Substitutions in an antibody Fv against an XRE-family transcriptional regulator

The target was a Bacillaceae transcriptional regulator containing an XRE-family helix-turn-helix domain.

Target sequence: MNNLGERIKRIRLSKDISTEQLAILAGVNQSTISRIESNVRSTTIETLFKICEALEVTIVDLFEDNKNLPPDLLNLIITAKKLSPQQRKKITEMIESFIN

Starting heavy (HC) and light (LC) variable domains, each numbered sequentially: VH: QVQLKESGPGLVAPSQSLSITCTVSGFSLTSEGVHWVRQPPGKGLEWLGMMRGNGLTYYNSALKSRLSISKDNSKSQVFLKMNSLQTDDTAMYYCASLVLLESGRKMYWGQGTSVTVSS VL: DIVMTQSPSSLAMSVGQKVTMNCKSSQSLLDKDDGINFLAWYQQKPGQSPKLLIYFASTRESGVPDRFIGSGSGTDFTLTISSVEAEDLADYFCQQKYNSVRTFGGGTKVEIK

The structures and their effects on binding are a computer model's predictions, and none was measured.

1. HC R to P at position 105 and LC I to D at position 36 were predicted to diminish binding greatly, so the starting design remained the parent sequence. HC R105, in CDR-H3, had formed a salt bridge with target D16 and a hydrogen bond to the backbone of L13, while LC I36 had rested against L13. The variant could not be placed reliably. Proline can supply neither polar interaction and aspartate is a poor partner for leucine, so either change could have been responsible.

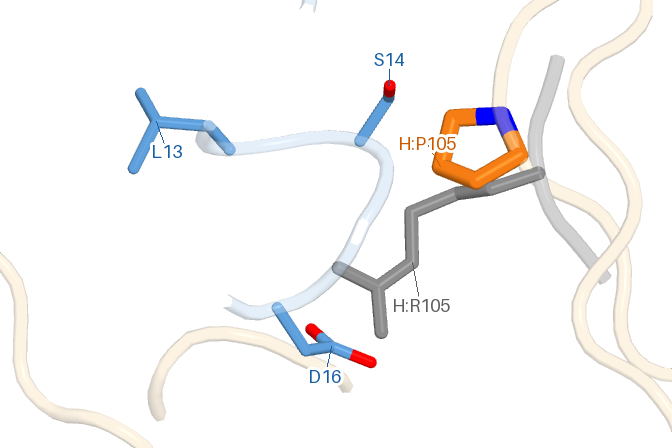
HC R to P at position 105 is shown near target L13, S14 and D16, with the old side chain gray, the new one orange and target residues blue. These views use one predicted model apiece and draw its polar contacts as dashes; a bond that most other predictions lack is treated as absent in the text.

2. With HC G to R at position 53 and LC S to Y at position 100, the design scored below the parent sequence and was dropped. HC G53 had hydrogen-bonded to target E56 through its backbone. The arginine also reached E56, but brought its positive charge close to target K15, which lost contacts with HC S31 and L98. Repulsion there may have outweighed the new contact between LC Y100 and target I24.

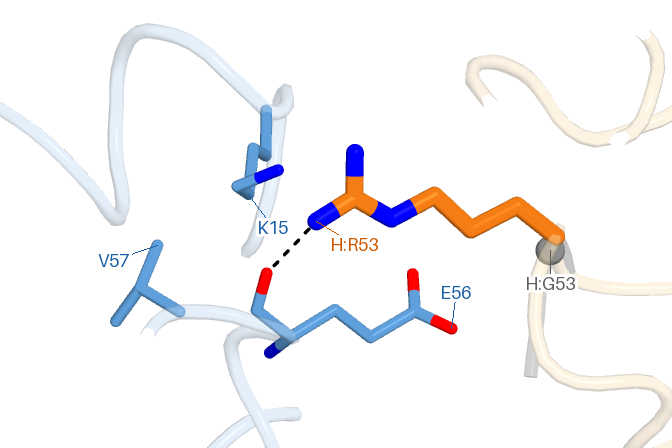
HC G to R at position 53 is shown with target K15, E56 and V57, the old binder overlaid on the new pose.

3. LC D to N at position 33, together with LC S to T at position 100, improved the modelled interface, and this design became the parent sequence. In CDR-L1, the aspartate had hydrogen-bonded to target T19, Q30 and S34; the asparagine kept only the S34 bond but still lay against T19 and S34. LC T100 packed against target Q21, which serine had only grazed. HC R52 exchanged its bond to Q21 for a salt bridge with E56 and a bond to the A54 backbone. That shift also occurred in design 2, so it cannot alone explain the gain.

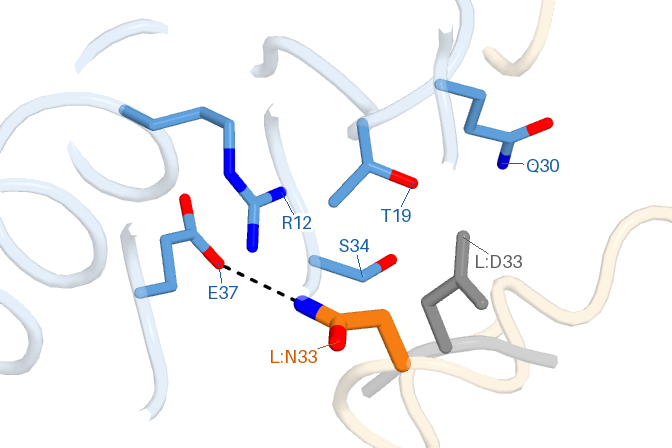
LC D to N at position 33 is shown among target R12, T19, Q30, S34 and E37.

4. HC L to I at position 98 and LC N to P at position 33 ranked far worse, and neither was kept. HC L98 had packed against target K15 and D16, whereas isoleucine, which branches nearer the backbone, only brushed S14 and D16. The proline stayed against target T19 and S34 but could not hydrogen-bond to S34, and it may have constrained the loop.

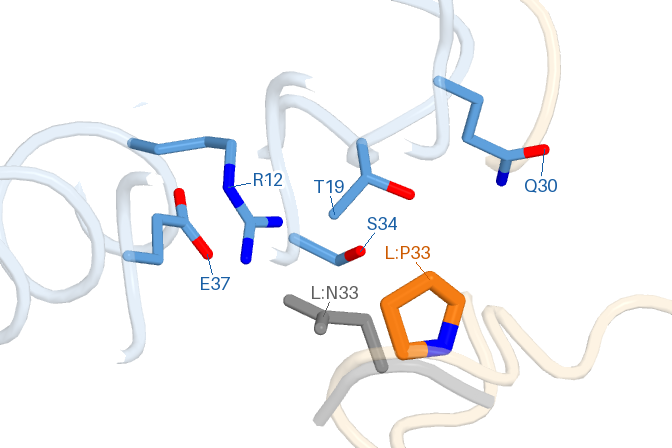
LC N to P at position 33 is shown with target R12, T19, Q30, S34 and E37.

5. The modelled interaction got weaker with HC G to P at position 53 and HC Y to R at position 58, leaving the parent sequence unchanged. Proline, which has no backbone NH, touched target E56 without the hydrogen bond glycine had made. The arginine found no stable partner, whereas the tyrosine ring had covered target L25. CDR-H2 thus lost both a polar and a hydrophobic contact.

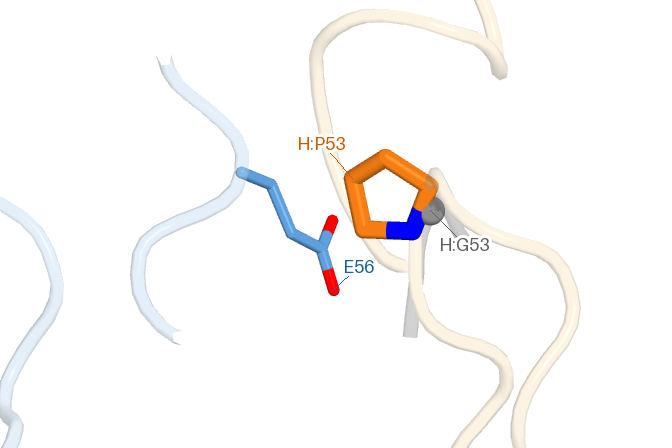
HC G to P at position 53 is shown beside target E56.

6. A design with HC L to T at position 98 and LC D to G at position 34 ranked worse and was set aside. Threonine lost the leucine's contacts with target K15 and D16, suggesting, as isoleucine had, that this site needs leucine's reach. Glycine gave up the salt bridge from LC D34 to target R12 and most of the contact with K9.

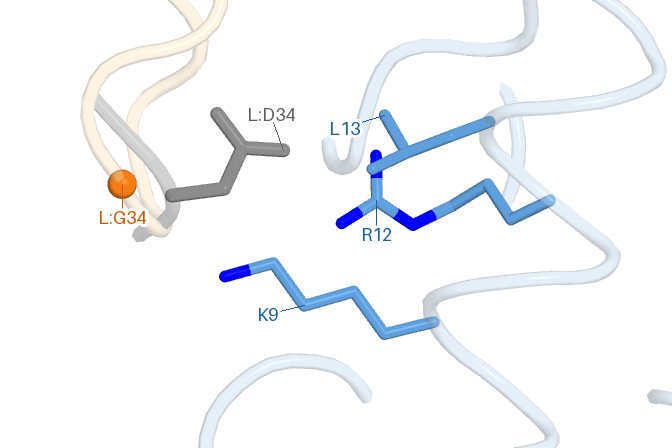
LC D to G at position 34 is shown near target K9, R12 and L13.

7. HC G to E at position 53 and LC D to E at position 34 scored far below the parent sequence, which was retained. No dependable pose emerged, so any explanation rests on the old contacts. A glutamate at HC 53 might repel target E56, or simply crowd a site suited to glycine. LC E34 preserved the charge that had paired with target R12, but lengthened the side chain.

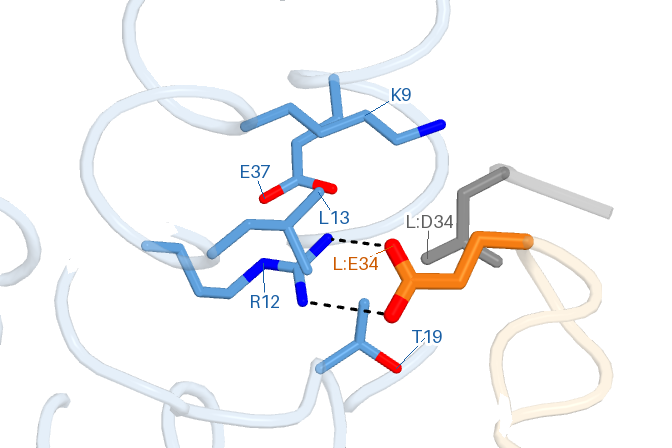
LC D to E at position 34 is shown with target K9, R12, L13, T19 and E37.

8. After HC R to D at position 52 and LC D to V at position 34, the modelled interface deteriorated sharply, and both substitutions were discarded. The binder's position was again uncertain. Two salt bridges had probably been removed at once: aspartate reversed the charge facing target E56, and valine offered none to target R12.

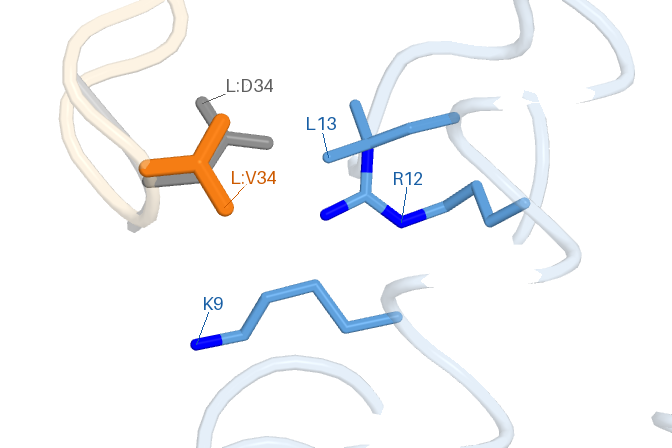
LC D to V at position 34 is shown near target K9, R12 and L13.

9. HC Y to F at position 58 and HC L to I at position 100 were predicted to boost binding, and both entered the parent sequence. Phenylalanine covered target L25 as tyrosine had, so the hydroxyl appeared dispensable. Isoleucine kept the leucine's contact with target S14 and added one with K15. Both changes preserved nonpolar packing, but their contributions could not be separated.

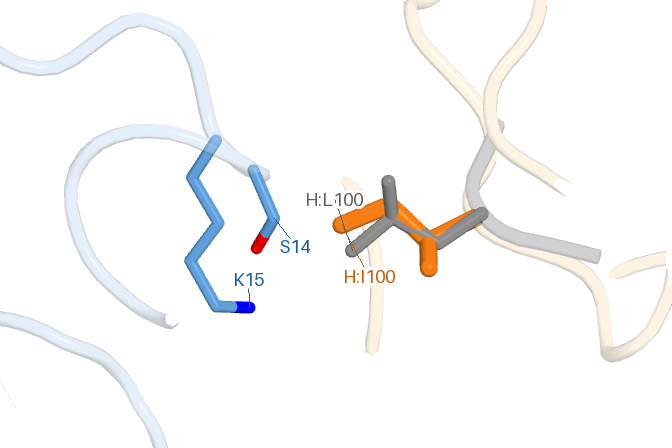
HC L to I at position 100 is shown beside target S14 and K15.

10. Combining HC R to Y at position 52 with LC D to E at position 31 made the modelled interaction much weaker, so the parent sequence stood. Tyrosine still touched target L25 but lost the arginine's links to E56 and the A54 backbone. LC E31 retained the aspartate's salt bridge with target R12 and its hydrogen bonds to T19. The contacts therefore pointed toward HC 52, although the longer glutamate may have displaced LC N33, which stopped packing against T19.

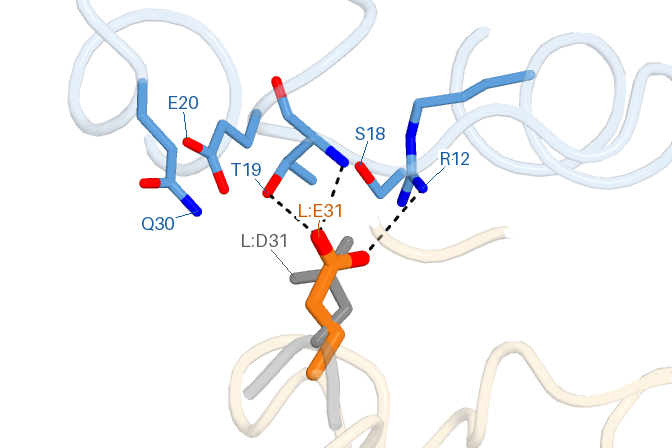
LC D to E at position 31 is shown with target R12, S18, T19, E20 and Q30.

11. With HC N to H at position 54 and LC N to K at position 99, the design ranked better and became the parent sequence. Histidine kept the asparagine's backbone hydrogen bond and packing with target E56. In CDR-L3, LC N99 had scarcely reached target E20, whereas the longer, positive lysine formed a salt bridge with it. This pairing was the likelier source of the gain, which came even though HC R52 lost its salt bridge with E56 and its contact with L25.

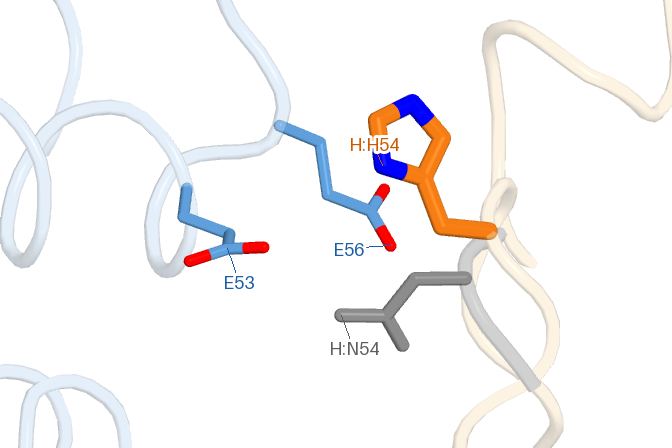
HC N to H at position 54 is shown near target E53 and E56.

12. HC R to Y at position 52 and HC H to D at position 54 ranked far worse and were not carried forward. As in design 10, tyrosine lay against target L25 and gave up the contacts with A54 and E56. Aspartate maintained the backbone bond to E56 but placed a negative charge beside it, probably adding repulsion.

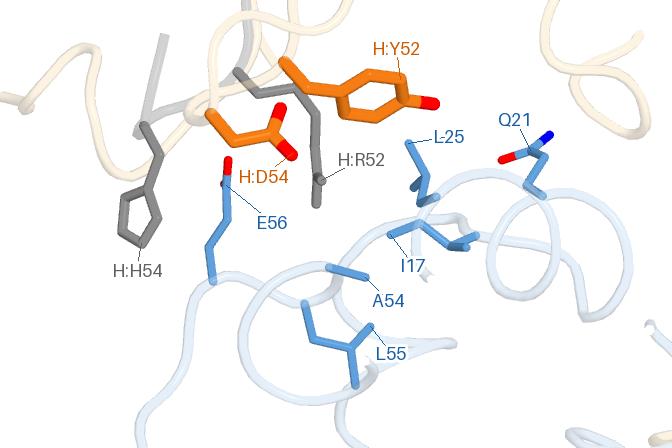
HC R to Y at position 52 and H to D at position 54 are shown with target I17, Q21, L25, A54, L55 and E56.

13. LC D to N at position 31 and LC N to F at position 33 were predicted to diminish binding, and the parent sequence was kept. LC N31 preserved the hydrogen bonds to target T19 but, being neutral, lost the salt bridge with R12. Phenylalanine spread over target T19, Q30 and S34 at the cost of hydrogen bonds to T19 and S34. Extra packing apparently did not compensate on this polar surface.

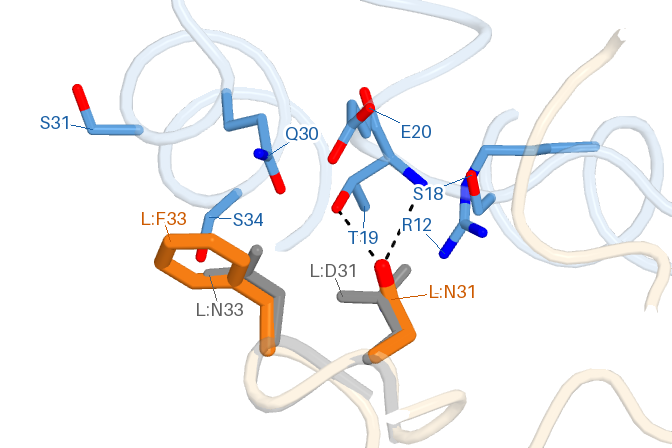
LC D to N at position 31 and N to F at position 33 are shown with target R12, S18, T19, E20, Q30, S31 and S34.

14. The modelled interface deteriorated greatly with HC H to N at position 54 and LC D to Q at position 31, so neither was adopted. The restored asparagine contacted target E56 just as histidine had. Glutamine lost both the salt bridge with target R12 and the bond to the T19 backbone, and LC N33 also let go of T19. LC 31 therefore seemed the main cause.

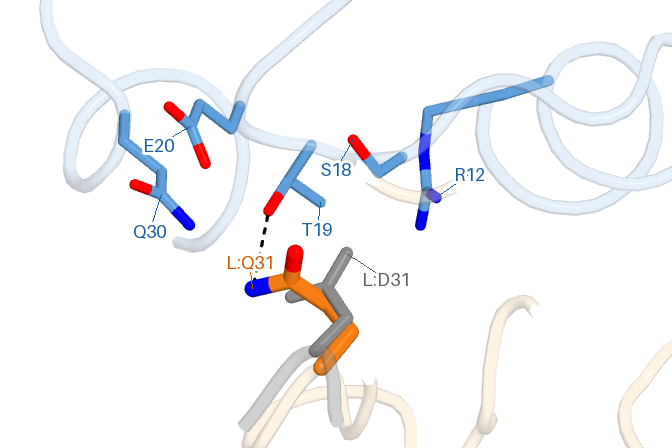
LC D to Q at position 31 is shown among target R12, S18, T19, E20 and Q30.

15. LC D to H at position 31 and LC T to S at position 100 scored far below the parent sequence and were dropped. The model gave no trustworthy pose. LC T100 had only grazed target Q21, and the starting design had tolerated serine there. The likelier cause was histidine, which lacks both the charge and the compact shape with which aspartate had engaged target R12 and T19.

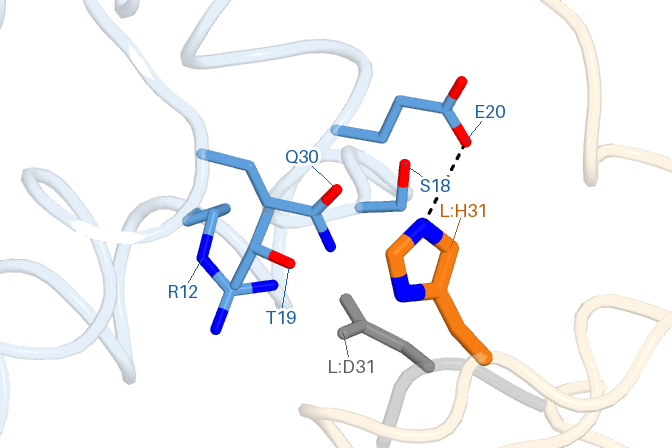
LC D to H at position 31 is shown with target R12, S18, T19, E20 and Q30.

Design 11 was the best overall and ranked far better than the start, with a confidently predicted interface. It carried HC H54, F58 and I100 and LC N33, K99 and T100.

Final sequences: VH: QVQLKESGPGLVAPSQSLSITCTVSGFSLTSEGVHWVRQPPGKGLEWLGMMRGHGLTFYNSALKSRLSISKDNSKSQVFLKMNSLQTDDTAMYYCASLVILESGRKMYWGQGTSVTVSS VL: DIVMTQSPSSLAMSVGQKVTMNCKSSQSLLDKNDGINFLAWYQQKPGQSPKLLIYFASTRESGVPDRFIGSGSGTDFTLTISSVEAEDLADYFCQQKYKTVRTFGGGTKVEIK

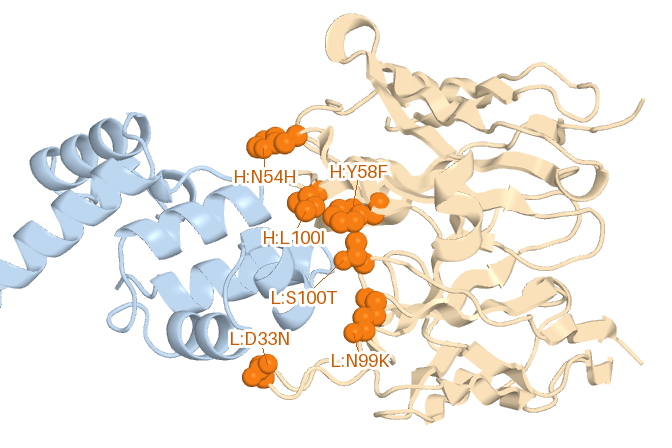
The final complex is shown with the target pale blue, the binder pale orange and side chains that differ from the start as orange spheres.

For this target, the predictions favored matched charges: aspartates at LC 31 and 34 for target R12, HC R105 and LC K97 for target D16, and LC K99 for target E20. They favored a small polar residue at LC 33 beside target T19 and S34, and arginine at HC 52, glycine at HC 53 and histidine at HC 54 around target E56. Nonpolar side chains suited HC 58 (an aromatic ring on target L25), HC 98 (leucine on K15 and D16), HC 100 (isoleucine on S14) and LC 36 (isoleucine on L13). LC F38, F56 and Y98 supplied further contacts but were never varied.

Because substitutions came in pairs, these preferences remain inferences. The predictions argued against replacing LC D31 or D34, even with glutamate, and against removing HC R52. They also disfavored acidic residues near target E56, prolines at contact positions, and side chains that branch near the backbone at HC 98.